User: A tyrosine sits at one end of the binding site on this bacterial HEPN domain-containing protein, beside a largely helical stretch of leucines, isoleucines and scattered charges. I have the target and a 94-residue minibinder.

Target: MKSETKIWLDYAEENLKSSKILLDNKLYNPSLQNTQQSVEKALKAIVVEYGINLKRTHDILELKYLLQRKDIIVNISDDECDLLNAIYLPSKYPMLGNHL

Starting binder: PPRVSRSSLPPQIQAVIAAAVILARYVQREMAKARGEADDDDDDEDEELLEELLEEIEELLEEIEESGGKVSPALVEIIEDLREIIKKDFDENQ

In silico complex, binder last:
Amino acid sequence: MKSETKIWLDYAEENLKSSKILLDNKLYNPSLQNTQQSVEKALKAIVVEYGINLKRTHDILELKYLLQRKDIIVNISDDECDLLNAIYLPSKYPMLGNHL
Amino acid sequence: PPRVSRSSLPPQIQAVIAAAVILARYVQREMAKARGEADDDDDDEDEELLEELLEEIEELLEEIEESGGKVSPALVEIIEDLREIIKKDFDENQ
Repeated sequence: MKSETKIWLDYAEENLKSSKILLDNKLYNPSLQNTQQSVEKALKAIVVEYGINLKRTHDILELKYLLQRKDIIVNISDDECDLLNAIYLPSKYPMLGNHL
Repeated sequence: PPRVSRSSLPPQIQAVIAAAVILARYVQREMAKARGEADDDDDDEDEELLEELLEEIEELLEEIEESGGKVSPALVEIIEDLREIIKKDFDENQ
């Protein structure tokens, strides 16, 4: 693996450790946010390893399909991508539900 | 044009993604329980899914070791902790 790839993967593992610590303290929303950040960084590691041009996006499903067009198959389901995407936008759900 | 039908990712990256998915599903389940939304019928499906994901990660860790790669100690610790929490949680619901 390239050096930059390992850096992104180290960041993703740091997010996993943070998520577990937060779970142990019953801080569920920040724990979830760290799982989403971990996947986003792991996908960034793939992009760097294969030298792919990265769009600036936090959409996990979009990233999966971008990689699939490059013949890189990530073993994550569309349903799991949707789960992670829903975590990324927690602050926007109240605005959509409150008719602002 | 031909398409690759299998993952070509380094198993280290795949293992991190799989661990993040387990954490996300387990934390969502714990959040639902804390809100009083847990359903006993869902426990068997949840346990089966989480165990399948843990098996997948363990296969990836074996693949890393068999290739002479180094398994992240932090990742191993997280996975071991998750297995213990999941086992204890579902054993208490007997």

How does the binder sit?

Reply: Its first helix runs along the site, from target Ile46 to that tyrosine, Tyr28. The preceding loop lies near target Val74, and the third helix meets target Lys20. Structures and effects alike are computed, and no experiment confirms them. Each candidate makes swaps in the binder and is compared with the baseline, the best design so far.

User: What do Gln12Ser and Met31Arg do in the first helix?

Reply: They are expected to leave affinity about the same, so neither is kept. Ser12 only grazes target Met1, which glutamine rested against. Arg31 retains methionine's contacts with target Tyr28 and Leu32 and adds a hydrogen bond to Asn29, with no net benefit for the pair.

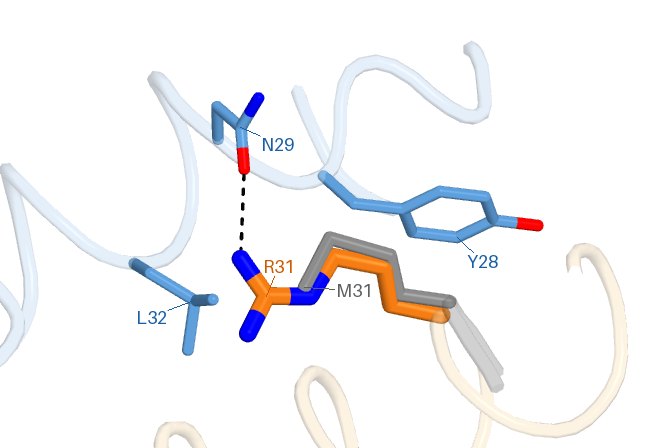
Met31Arg beside target Tyr28, Asn29 and Leu32, with the old side chain gray, the new one orange and target residues blue. The close-ups each come from a single predicted structure, whose polar contacts are dashed; the text counts only contacts that most of the models share.

User: And Ile13Phe with Val27Asn, in the same helix?

Reply: Predicted affinity hardly moves, and the baseline stands. Phe13 keeps target Leu9, Ala45 and Ile46, exchanging Met1 and Ala42 for Thr5 and Glu49. Asn27 gives up target Leu23 and Tyr28 but hydrogen-bonds to Ser31. Gains and losses may cancel.

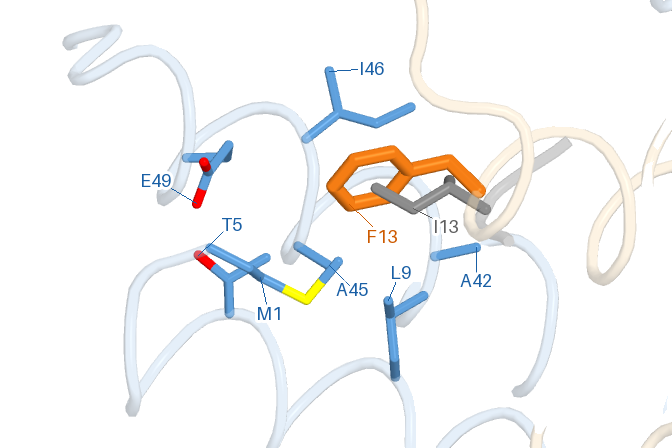
Ile13Phe among target Leu9, Ala42, Ala45 and Ile46.

User: What about Val16Ala, Val27Leu and Gln28Glu?

Reply: No real change is expected, so these are set aside. Ala16 loses valine's close fit with target Leu9 and Glu13. Leu27 meets the same neighbors as valine, suggesting room for either aliphatic shape. Glu28 keeps target Leu83 but leaves Leu32.

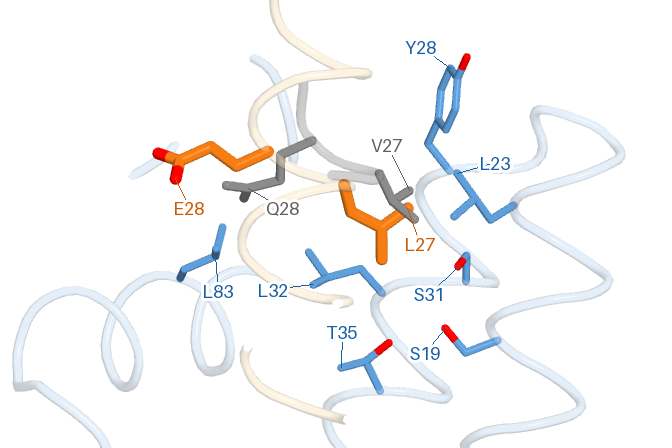
Val27Leu and Gln28Glu near target Leu23, Tyr28, Leu32 and Leu83.

User: Suppose Tyr26His comes with Asp81Pro and Ile85Phe in the third helix?

Reply: That candidate is expected to reduce affinity and is dropped. His26 scarcely reaches target Leu23, tyrosine's partner. Pro81 still meets target Lys20, but Phe85 loses that contact and finds no stable replacement. Proline lacks the backbone hydrogen a helix needs, so distortion may contribute, though no swap is isolated.

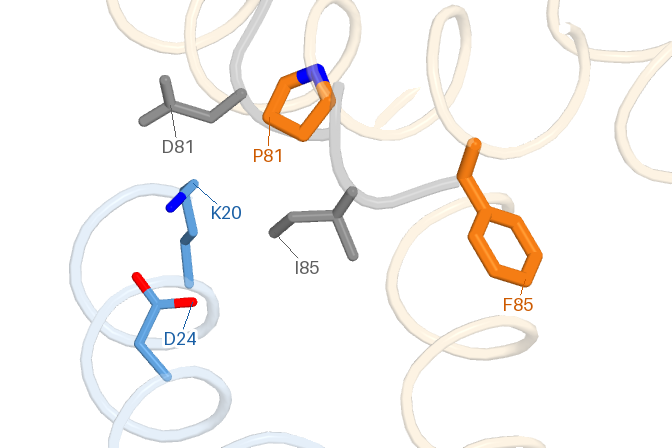
Asp81Pro and Ile85Phe with target Lys20 and Asp24.

User: How do Ile17Phe, Glu30Lys and Asp81Tyr fare?

Reply: Expected affinity stays level, and the baseline remains. In the first helix, Phe17 extends beyond isoleucine's partners, target Ala42 and Ile76, to Val39, Leu43, Ile46 and Leu84. Lys30 lies against target Tyr28 as glutamate did, and Tyr81 keeps Lys20 while hydrogen-bonding to Asp24. Added contacts do not guarantee a gain.

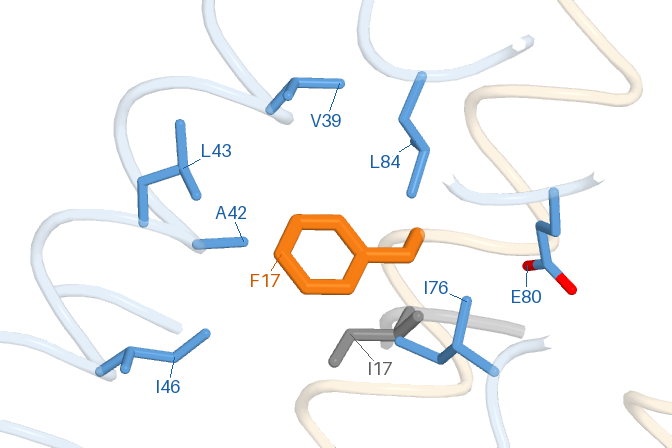
Ile17Phe among target Val39, Ala42, Leu43, Ile46, Ile76 and Leu84.

User: And Ile17Phe paired with Ala20Tyr?

Reply: This pair is expected to reduce affinity sharply and is discarded. The binder can no longer be placed reliably, so its new contacts are unknown. Ala20, in the first helix, sat just within reach of target Leu16, Thr35, Ser38 and Val39. Since the previous candidate accommodated Phe17, tyrosine crowding that space is the likelier cause, although the two rings may be too much together.

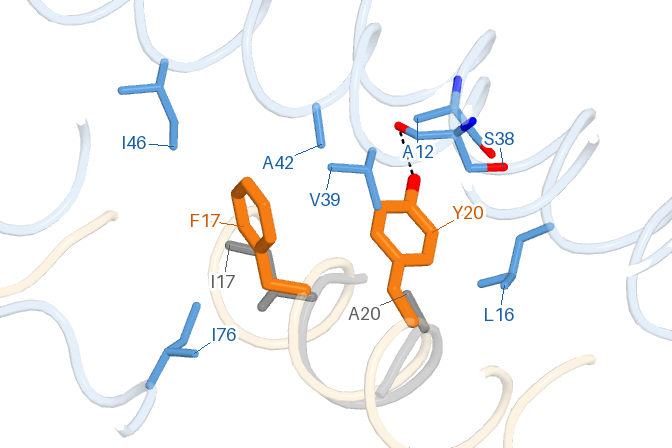
Ile17Phe and Ala20Tyr with target Leu16, Ser38, Val39, Ala42 and Ile76.

User: What happens with Leu9Ile, in the leading loop, and Gln28Asp?

Reply: Together they are expected to enhance affinity, and both enter the baseline. Ile9 keeps target Ile46 and Val74 while releasing Ile72, and Asp28 keeps Leu83 while releasing Leu32. Binder Ser8 gains hydrogen bonds to the backbone of target Asp71 and Ile73. Isoleucine favors an extended backbone and may help align the loop, but neither swap can be credited alone.

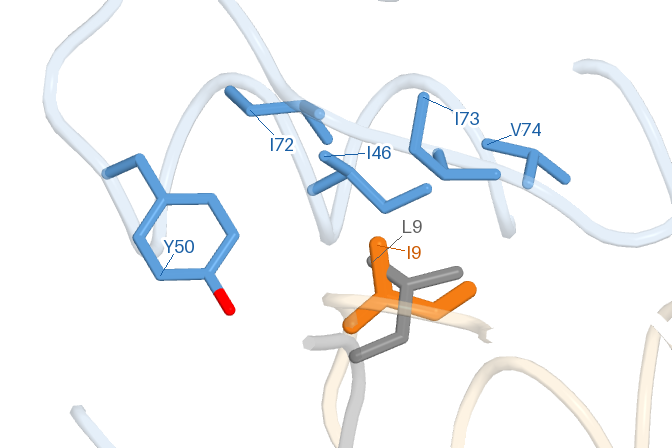
Leu9Ile beside target Ile46, Ile72, Ile73 and Val74.

User: What of Ser8Tyr, Ile13Trp and Val27Phe?

Reply: A large drop in affinity is predicted, so none is retained. Tyr8 leans on target Ile73 but forfeits serine's hydrogen bonds to Tyr50, Asp71 and Ile73. Trp13 leaves target Ala42 for Met1 and Thr5, while Phe27 leaves Leu23 and Ser31 for Tyr93. The combined bulk may keep the binder from seating properly.

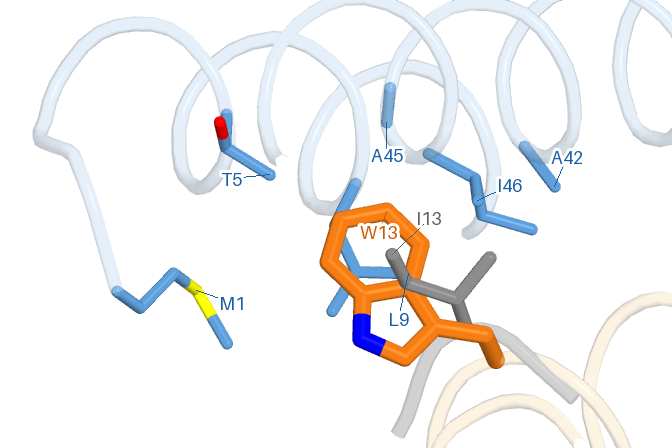
Ile13Trp among target Met1, Thr5, Leu9, Ala42, Ala45 and Ile46.

User: How about Ala20Val, with Glu56Pro in the second helix and Leu75Ala in the third?

Reply: These are expected to reduce affinity, and the baseline holds. Val20 presses against target Leu16, Thr35, Ser38 and Val39, which alanine only skimmed. Pro56 loses glutamate's hydrogen bond to target Asn75, and Ala75, like leucine, stays peripheral near Leu16. Binder Ser8 also loses its bonds to target Asp71 and Ile73. Crowding at position 20 would fit the tyrosine result, but proline may also disturb the fold.

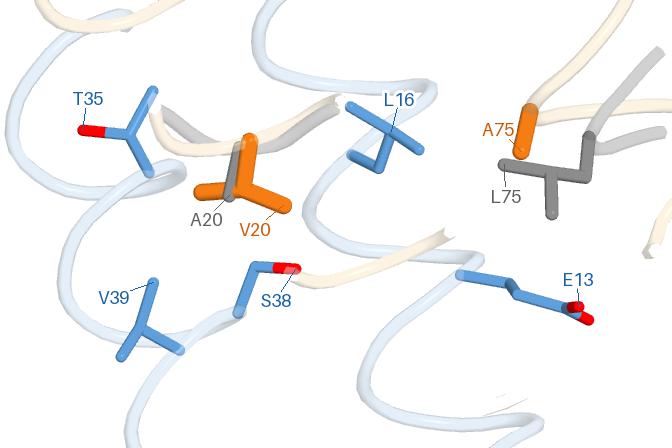
Ala20Val and Leu75Ala near target Leu16, Thr35, Ser38 and Val39.

User: Does Val27Ala with Met31Arg change anything?

Reply: Little difference in affinity is expected, and neither carries forward. Of valine's partners, Ala27 keeps only target Leu32. Arg31 again adds a hydrogen bond to target Asn29. Either that compensates or valine's wider contact matters little.

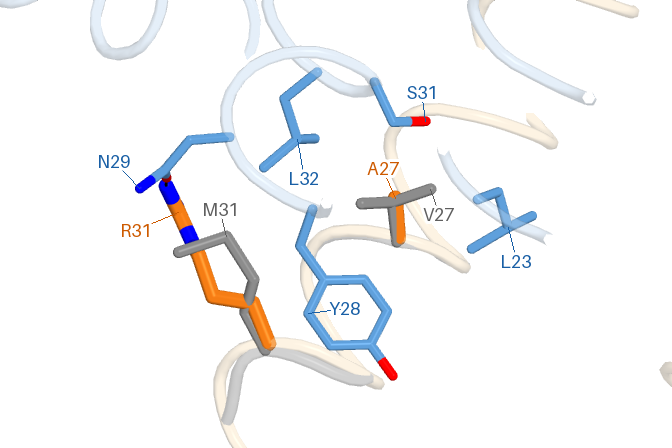
Val27Ala and Met31Arg near target Leu23, Tyr28, Asn29 and Leu32.

User: And Glu30Gln with Met31Arg?

Reply: The prediction is essentially a tie, leaving the baseline in place. Gln30 rests against target Tyr28 as glutamate did, suggesting this contact needs no charge. Arg31 keeps methionine's partners and bonds to target Asn29, again without an overall gain.

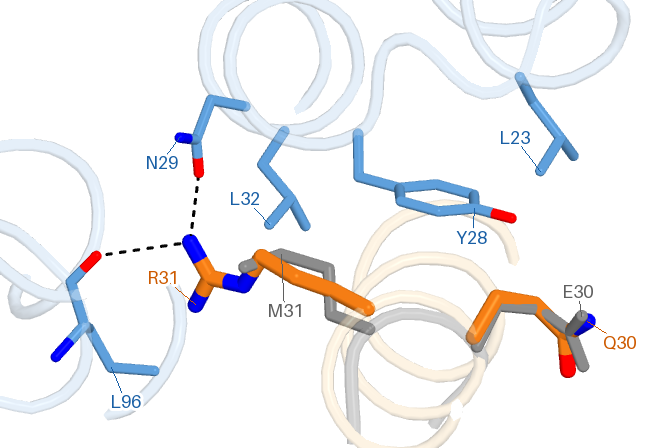
Glu30Gln and Met31Arg around target Tyr28, Asn29 and Leu32.

User: What do Ala19Phe, in the first helix, and Leu75His bring?

Reply: Affinity is expected to hold steady, so both are left out. Phe19 settles against target Leu16, which alanine only brushed. His75 is as marginal as leucine beside target Glu13 and Leu16. Binder Ser8 loses its bonds to target Asp71 and Ile73 here too, so those bonds alone seem not to decide the outcome.

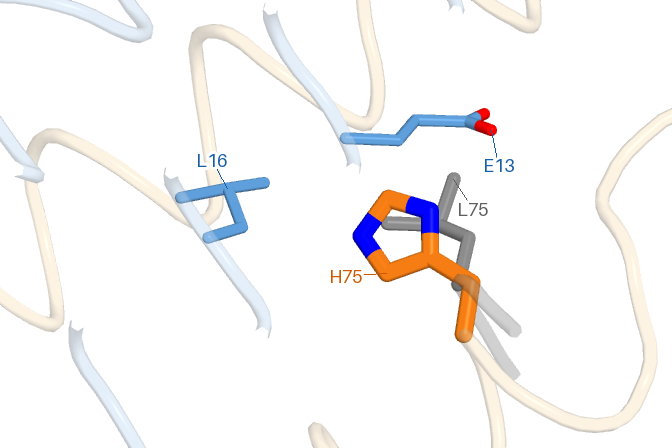
Leu75His near target Glu13 and Leu16.

User: What about Leu23Ala, Met31Gln and Ser72Asn?

Reply: They leave predicted affinity much as it was and are not adopted. In the first helix, Ala23 pulls back from target Leu16, and Gln31 keeps Tyr28 while trading Leu32 for a hydrogen bond to Asn29. In the loop before the third helix, Asn72 preserves serine's hydrogen bond to target Glu13, as a polar side chain readily can.

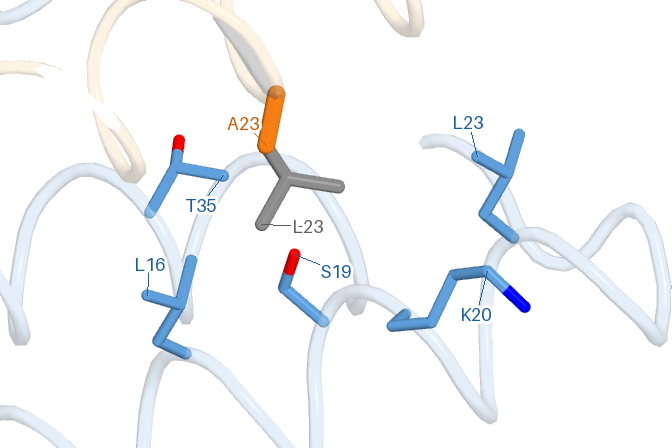
Leu23Ala near target Leu16, Ser19 and Thr35.

User: And Val16Glu with Met31Phe?

Reply: Neither a gain nor a loss is expected, so the baseline stays. Glu16 keeps target Leu9, reaches Ala12 and hydrogen-bonds to the backbone of Glu13, but repulsion from that glutamate's like charge may offset this. Phe31 adds target Asn29 to methionine's partners, Tyr28 and Leu32.

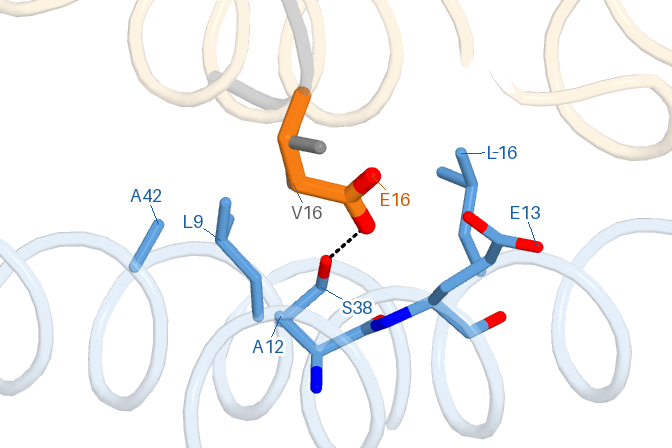
Val16Glu beside target Leu9, Ala12 and Glu13.

User: How do Val21Ala, Glu30Gln and Ile85Thr turn out?

Reply: This candidate is expected to enhance affinity and becomes the baseline. In the first helix, Ala21 meets target Ile76 and Glu80 with less bulk than valine, and Gln30 stays against Tyr28. Thr85 replaces a nonpolar contact with a hydrogen bond to target Lys20, suiting lysine's charged tip. Binder Gln12 also gains a hydrogen bond to target Glu13. Glu30Gln brought no gain alongside Met31Arg, which points toward the other swaps without proving either.

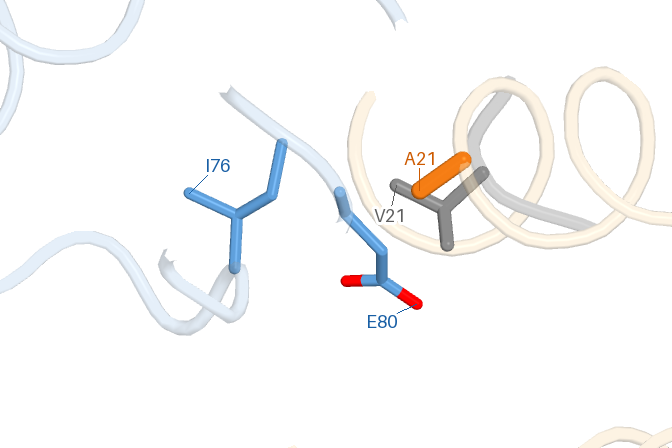
Val21Ala beside target Ile76 and Glu80.

User: What about Ala24Ile, Gln30Glu and Met31Phe?

Reply: Predicted affinity is about unchanged, so these are passed over. Ile24, in the first helix, adds target Leu32, Leu83 and Leu84 to alanine's Thr35. Glu30 keeps target Tyr28 and reaches Leu23, Phe31 extends to Tyr93, and binder Asp28 forms a salt bridge with target Lys92. The contacts do not explain why no gain follows.

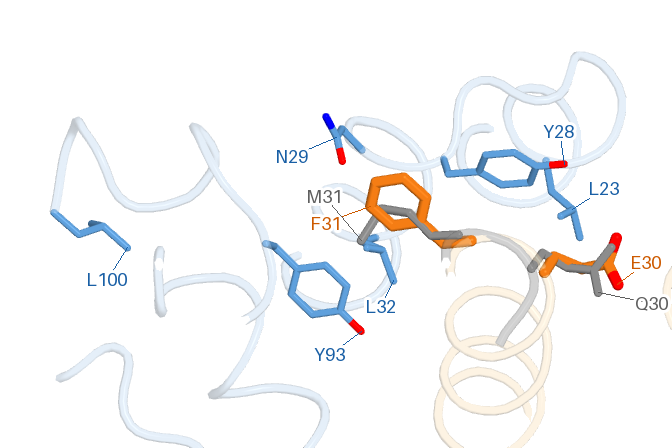
Gln30Glu and Met31Phe near target Leu23, Tyr28, Leu32 and Tyr93.

User: Which design comes out best overall?

Reply: The one carrying Leu9Ile, Val21Ala, Gln28Asp, Glu30Gln and Ile85Thr. These swaps are expected to enhance affinity greatly over the start, and the interface is predicted with confidence.

Final binder: PPRVSRSSIPPQIQAVIAAAAILARYVDRQMAKARGEADDDDDDEDEELLEELLEEIEELLEEIEESGGKVSPALVEIIEDLRETIKKDFDENQ

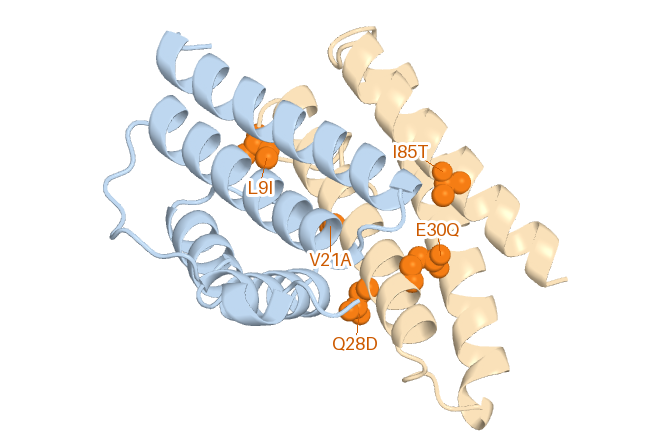
The whole final complex, with the target pale blue, the binder pale orange and side chains that differ from the start as orange spheres.

User: So what does this target want from a binder?

Reply: The predictions favor a helix with a mostly nonpolar face. Binder Ile9, Ile13 and Ile17 cover the patch formed by target Leu9, Ala42, Ile46, Val74 and Ile76, while alanines at binder positions 20 and 21 probably allow a close approach. Binder Val27, Gln30 and Met31 surround target Tyr28 and tolerate varied side chains.

Polar partners complete the favored design: binder Ser8 for the backbone of target Ile73, Gln12 for Glu13, Arg3 and Arg25 for salt bridges with Glu80, and Thr85 for Lys20. Short, acidic Asp28 sits by target Leu83.

The predictions argue against enlarging binder position 20, putting prolines in the supporting helices, and loading positions 8, 13 and 27 with aromatic rings together, though each warning comes from combined swaps. Extra bulk at positions 17, 19, 24 or 31 can add contacts, but brings no predicted gain in these candidates.